Client: My target is a bacterial DUF4358 domain-containing protein: MVLPDEFISNYYGVDVSTLDEYVFSMSETAVSAETIAILKSKDSGSTDALAASLQTVIDQKRSEMENYLPDQFQIVDKSSVHVEGNYVYLVISEHADSISQIILDGIR

The starting binder is a nanobody: QVQLQESGGGLVQAGGSLRLSCAASGNLSEIAIVGWYRQAPGKEREFVAAIFTLGLSSYADSVKGRFTISRDNAKNTVYLQMNSLKPEDTAVYYCASLESDYWGQGTQVTVSS

Predicted complex (target, then binder):
Amino acid sequence: MVLPDEFISNYYGVDVSTLDEYVFSMSETAVSAETIAILKSKDSGSTDALAASLQTVIDQKRSEMENYLPDQFQIVDKSSVHVEGNYVYLVISEHADSISQIILDGIR
Amino acid sequence: QVQLQESGGGLVQAGGSLRLSCAASGNLSEIAIVGWYRQAPGKEREFVAAIFTLGLSSYADSVKGRFTISRDNAKNTVYLQMNSLKPEDTAVYYCASLESDYWGQGTQVTVSS
């Protein structure tokens, strides 16, 4: 499900005022780590901060899944934040490689 | 959970056009990425095109310049406009939410030479 602006800003520290466009989607169930976040920064000066904010998503999900949901923990543990131009994006999925490539191709 | 239903397939001559529809059962804006895939007999399912809630699009190299993906949020529908069709485009076409890995039943496209 797509997360509301207030949740993204307050919970993950993403400053939506620095973004031209964004989508932040997570699984509706607590037992799935599946996440797609795509953030288009207004300028390149914000991309490091946005990447750090998306890294907290990974870190929080690793902590939540560790020792309780080993299959989900594994897909979180393999995840990384990507920066391409003014875009910062994160895919947590068993299909993350192909989804990330689709996103990259759409950006370029 | 939003469900996706394909339609618009059929038989067409090479060089012709078809428009496929992918109707969402719920709010299409709740899906970050909708993709079209296809599977020809005896082959693996392959990526065709995707459209993002952000308005970006991505295409497989084999369809670039011939296919256009679009979205109409008011109708909760994603479209795939297929132009300059070739016999190698013959396949069952599926639309899917990439974030939930949900697949419809597909729609057959047959391109005759």

How does it sit?

Consultant: Numbering each chain sequentially, the binder's CDR2 residues Phe52, Leu54 and Leu56 cover a largely hydrophobic patch including target Val23, Ile38, Tyr87, Ile102 and Ile103. Binder Phe47, Ser58 and Leu98 meet the helix carrying target Ile102, while CDR1 contributes Ala32 and Ile33. All structures and binding effects here are computed rather than measured, so they may be mistaken.

Client: What does p.Ser29Thr do in CDR1?

Consultant: Ser29 only grazes target Val2. The predicted effect is neutral, so the starting design remains our template. Threonine makes the same marginal contact, apparently finding no use for its extra methyl.

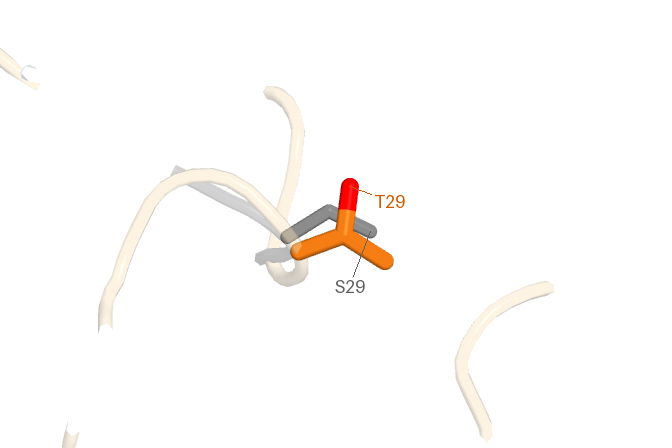
Close-up of p.Ser29Thr, with the old side chain gray and the new one orange; target residues, blue in other close-ups, are too distant to appear. Each close-up shows one of several predicted models, with close polar atoms joined by dashes; the text counts only contacts that most of the models share.

Client: And p.Glu30Tyr next door?

Consultant: Glu30 also brushes target Val2. This variant is computed to be about level with the template. Tyrosine gains no firmer contact despite its large ring.

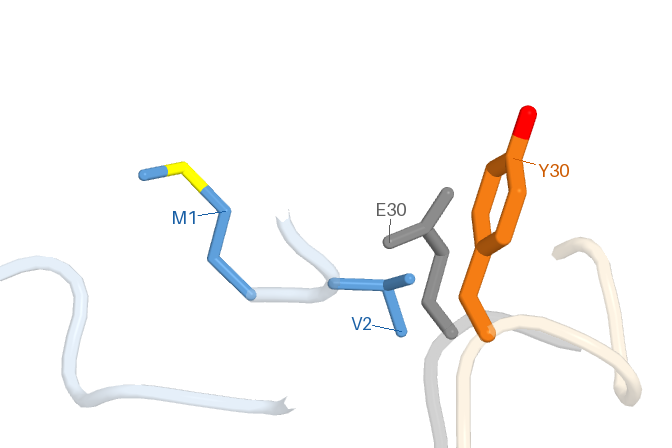
The p.Glu30Tyr change beside target Met1 and Val2.

Client: How about p.Ala50Val in CDR2?

Consultant: Ala50 lies just within reach of target Ile102. The change is computed to be strongly unfavorable. No reliable binding arrangement emerges, possibly because there is no room for two more methyl groups.

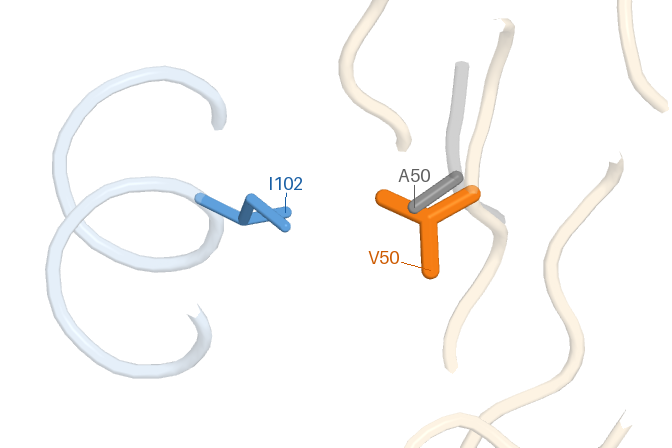
The p.Ala50Val change with target Ile102.

Client: What if the acid is shortened, with p.Glu30Asp?

Consultant: Glutamate has only its faint contact with target Val2, and the prediction hardly moves. Aspartate skims target Met1, Val2 and Ser25, probably too lightly to matter.

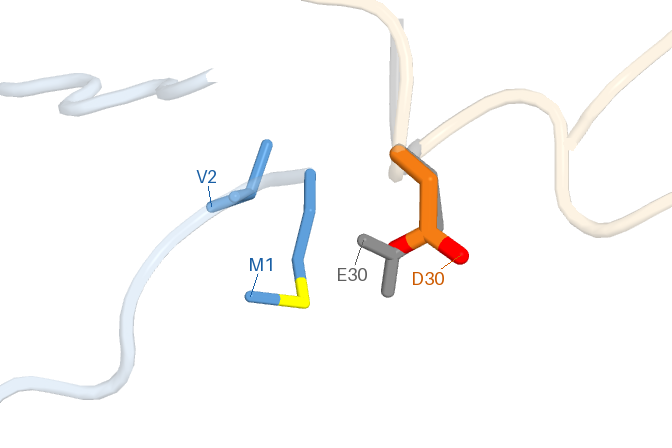
Target Met1 and Val2 near p.Glu30Asp.

Client: What happens with p.Ile33Val?

Consultant: Ile33 rests against target Ile103. Here the predicted effect is negative. Valine keeps no consistent target contact, and binder Thr53 and Ser58 lose their packing against target Val23 and Asp105, respectively. The shorter side chain probably cannot reach the patch.

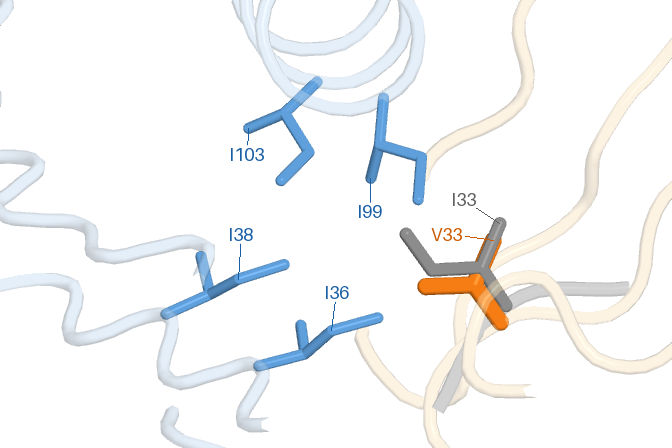
The p.Ile33Val change among target Ile36, Ile38, Ile99 and Ile103.

Client: And p.Ser58Thr in CDR2?

Consultant: Ser58 hydrogen-bonds to the backbone of target Ile102 and nestles against that residue and Asp105. The predicted effect is strongly negative, with no dependable pose. Threonine retains a hydroxyl, so its added methyl may be crowding the helix.

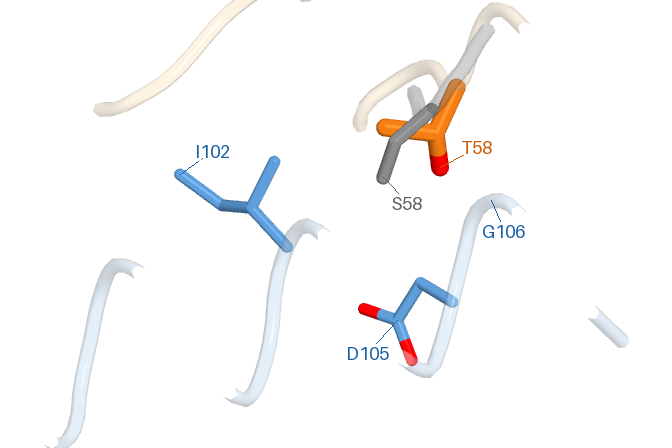
Target Ile102, Asp105 and Gly106 around p.Ser58Thr.

Client: What about a positive charge there, p.Ser58Lys?

Consultant: That replaces the same hydrogen-bonding serine beside target Asp105, and is computed to be highly unfavorable. The binder cannot be placed with confidence. Lysine could in principle pair with aspartate, but is probably too long for this spot.

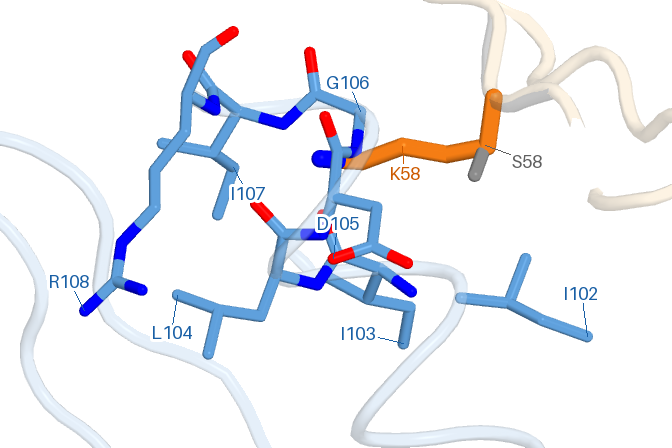
The p.Ser58Lys variant laid onto the template's pose, with target Ile102 through Arg108.

Client: And the uncharged p.Ser58Asn?

Consultant: An amide replaces the hydroxyl that bonds to target Ile102. The predicted effect is again sharply negative, and the pose is uncertain. Asparagine can form hydrogen bonds, but its size and geometry may not suit this one.

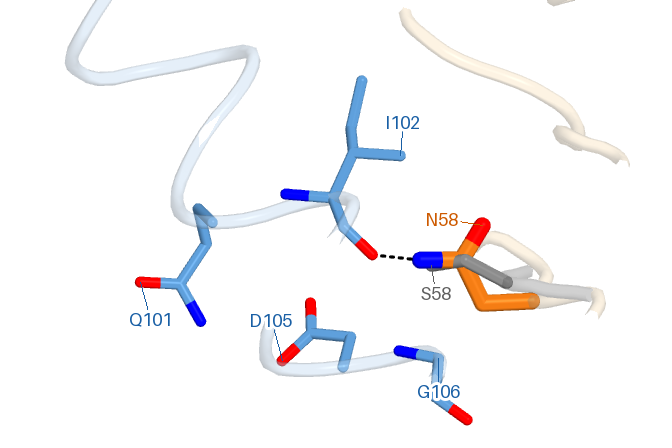
The p.Ser58Asn change near target Gln101, Ile102, Asp105 and Gly106.

Client: What does removing the side chain do, with p.Ser58Gly?

Consultant: Giving up serine's fit against target Ile102 and Asp105 is computed to be unfavorable, though less so than enlarging it. Glycine merely grazes Ile102, while binder Ala32, Ile33 and Leu56 lose target Val23, Ile103 and Ile107, respectively. Together, these variants suggest that the position needs both small size and a hydroxyl.

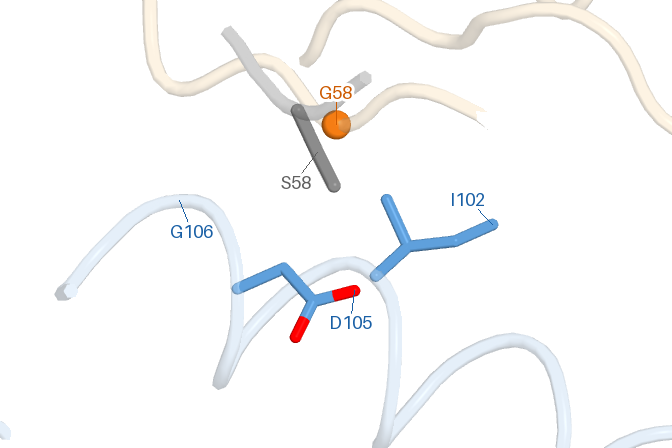
The p.Ser58Gly change facing target Ile102, Asp105 and Gly106.

Client: How does p.Ile33Leu fare?

Consultant: Ile33 leans on target Ile103, and its isomer is computed to do about equally well, leaving the template unchanged. Leucine meets target Ile99 and Ile102 instead, while binder Ala32 and Thr53 lose target Val23. The gains and losses may cancel.

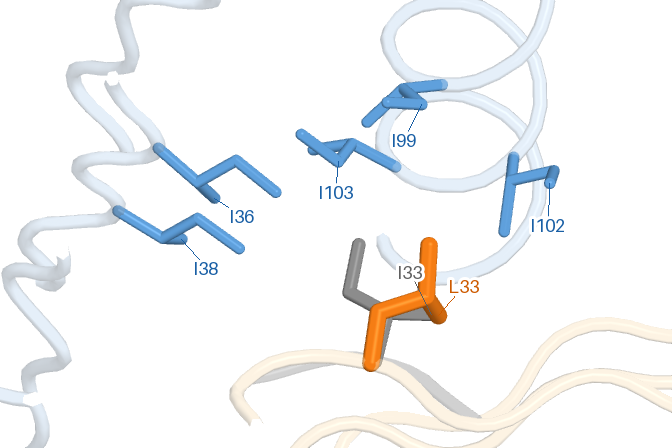
Target Ile36, Ile38, Ile99, Ile102 and Ile103 around p.Ile33Leu.

Client: And p.Leu56Thr?

Consultant: Leu56 spans target Tyr87, Gly106 and Ile107. This change has a large negative predicted effect. Threonine retains only a light touch on Gly106, and is probably too short and polar to bridge strand and helix.

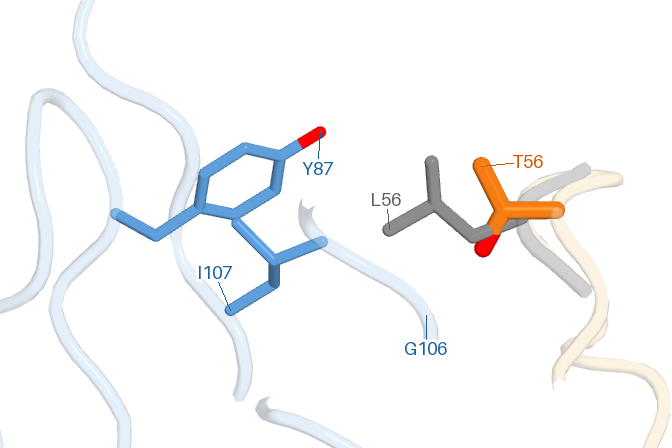
The p.Leu56Thr change with target Tyr87, Gly106 and Ile107.

Client: What about adding a hydroxyl, with p.Phe52Tyr?

Consultant: Phe52 sits among target Ile38, Ile102 and Ile103. Tyrosine is computed to be very unfavorable and yields no trustworthy pose. Its hydroxyl may be forced into a tight, oily space without a hydrogen-bond partner.

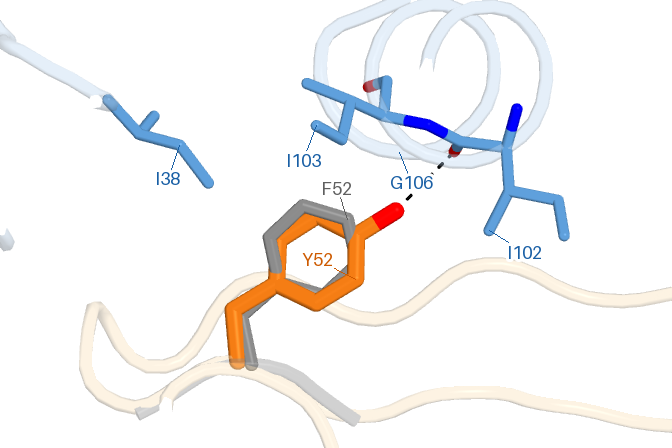
Target Ile38, Ile102, Ile103 and Gly106 around p.Phe52Tyr.

Client: And p.Ala50Ile?

Consultant: Alanine scarcely reaches target Ile102. The predicted effect is heavily negative. As with valine, the complex has no convincing arrangement, which suggests that bulky, branched residues do not fit here.

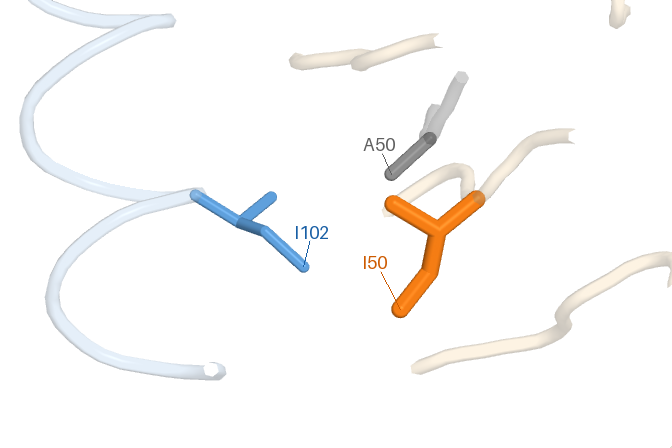
The p.Ala50Ile change next to target Ile102.

Client: What does p.Leu54Ile do?

Consultant: Leu54 lies against the target's strands at Glu21, Tyr22, Val23 and Ile38. The change is computed to be favorable, and this variant becomes the template. Isoleucine touches the same residues, so the contacts do not explain the gain. Branching nearer the backbone might fit more snugly.

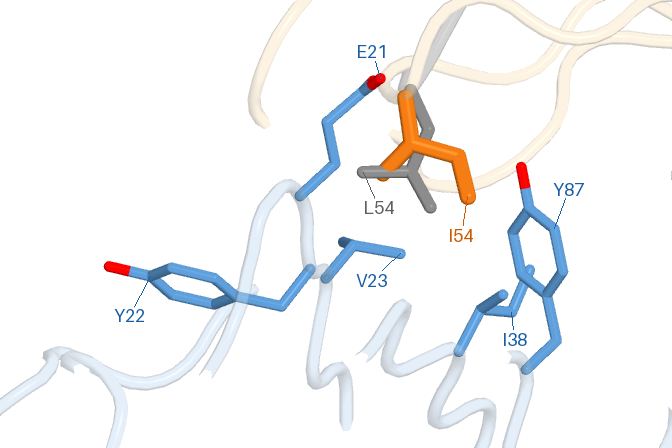
The p.Leu54Ile change with target Glu21, Tyr22, Val23, Ile38 and Tyr87.

Client: On that template, what about p.Phe52Pro?

Consultant: This removes the aromatic ring from target Ile38, Ile102 and Ile103, and the predicted effect is strongly negative. Proline holds no lasting target contact. Binder Leu56 loses target Tyr87 and Ile107, and binder Ser58 loses its hydrogen bond. New packing by binder Glu30, Ala32 and Ala50 does not compensate. Proline probably leaves the patch unfilled and may distort CDR2.

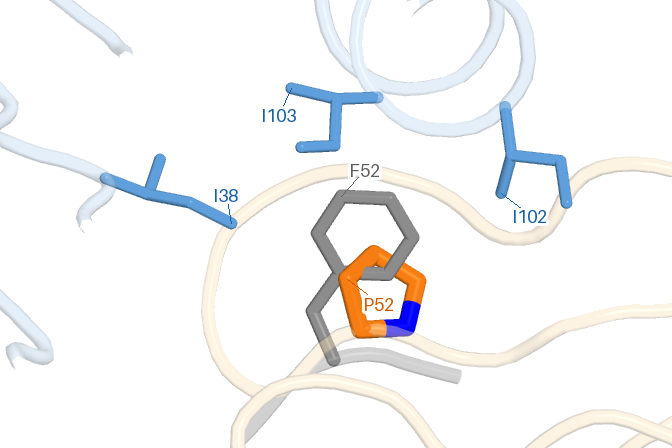
The p.Phe52Pro change facing target Ile38, Ile102 and Ile103.

Client: And p.Glu30Leu?

Consultant: Glu30 still just skims target Val2. The change is computed to be roughly neutral and is not kept. Leucine forms a backbone-to-backbone hydrogen bond with Val2, which needs no particular side chain, while binder Leu98 loses target Ile102. One may offset the other.

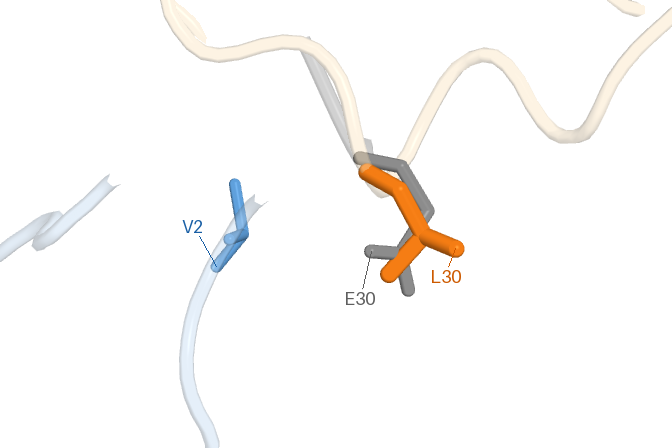
Target Val2 beside p.Glu30Leu.

Client: How about p.Phe52Met?

Consultant: Phenylalanine's partners are again target Ile38, Ile102 and Ile103. The predicted effect is positive, making this variant the template. Methionine keeps those partners. Binder Ala32 gains target Ile36 and binder Ile54 gains target Tyr87, although binder Leu98 loses Ile102. A flexible, nonpolar chain may fill the space while letting its neighbors settle closer.

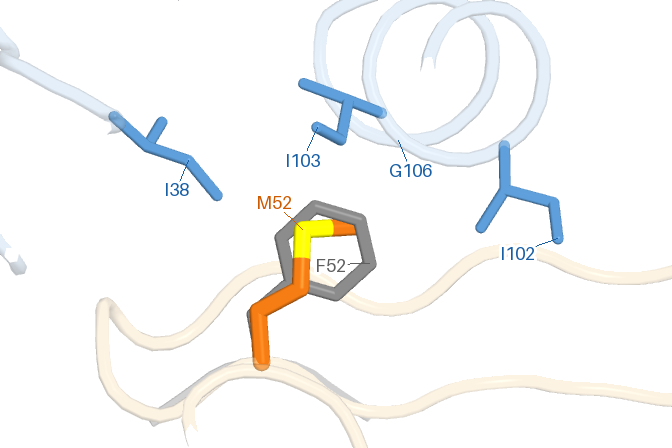
The p.Phe52Met change among target Ile38, Ile102, Ile103 and Gly106.

Client: And p.Glu99Leu in CDR3?

Consultant: In this template, Glu99 rests on target Ile36. The predicted effect is negligible, so glutamate stays. Leucine contacts target Glu34 as well as Ile36, and binder Leu98 regains target Ile102, but binder Met52 loses target Ile38. That looks like an even trade.

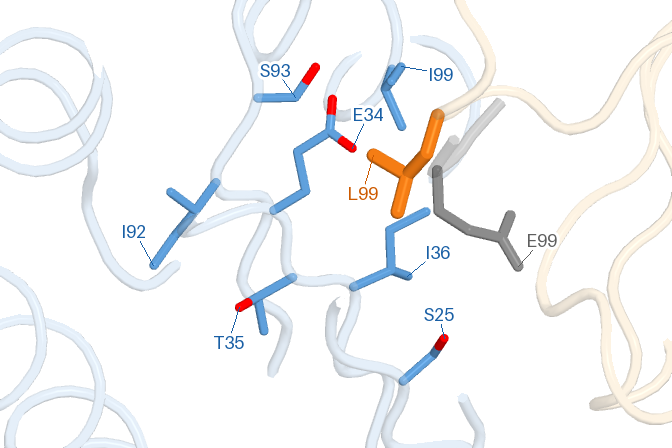
The p.Glu99Leu change with nearby target residues, including Ser25, Glu34 and Ile36.

Client: Which design is best overall?

Consultant: The one carrying p.Leu54Ile and p.Phe52Met: QVQLQESGGGLVQAGGSLRLSCAASGNLSEIAIVGWYRQAPGKEREFVAAIMTIGLSSYADSVKGRFTISRDNAKNTVYLQMNSLKPEDTAVYYCASLESDYWGQGTQVTVSS

It is computed to be far more favorable than the start, with a confidently modelled interface. Around the hydrophobic center, binder Glu30 hydrogen-bonds to the backbone of target Val2, and binder Asp101 to target His95.

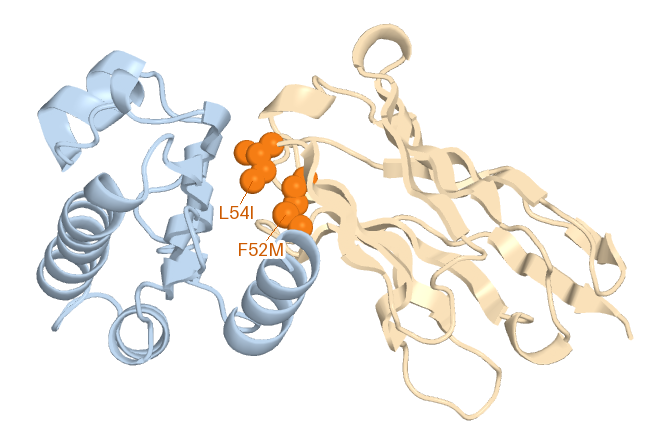
The final complex, with the target pale blue, the binder pale orange and the side chains from p.Phe52Met and p.Leu54Ile as orange spheres.

Client: So what does this target want from a binder?

Consultant: The predictions favor a closely fitted, nonpolar CDR2: methionine at binder position 52 against target Ile38, Ile102 and Ile103, isoleucine at 54 along the strands, and leucine at 56 reaching target Tyr87 and Ile107. They also favor serine at binder position 58 for its hydrogen bond to the helix backbone, a small alanine at 50, and isoleucine or leucine at 33.

They argue against tyrosine or proline at 52, branched bulk at 50, shorter side chains at 33 and 56, and either enlarging or removing the side chain at 58. Binder positions 29, 30 and 99 tolerate the changes considered, without predicted gain.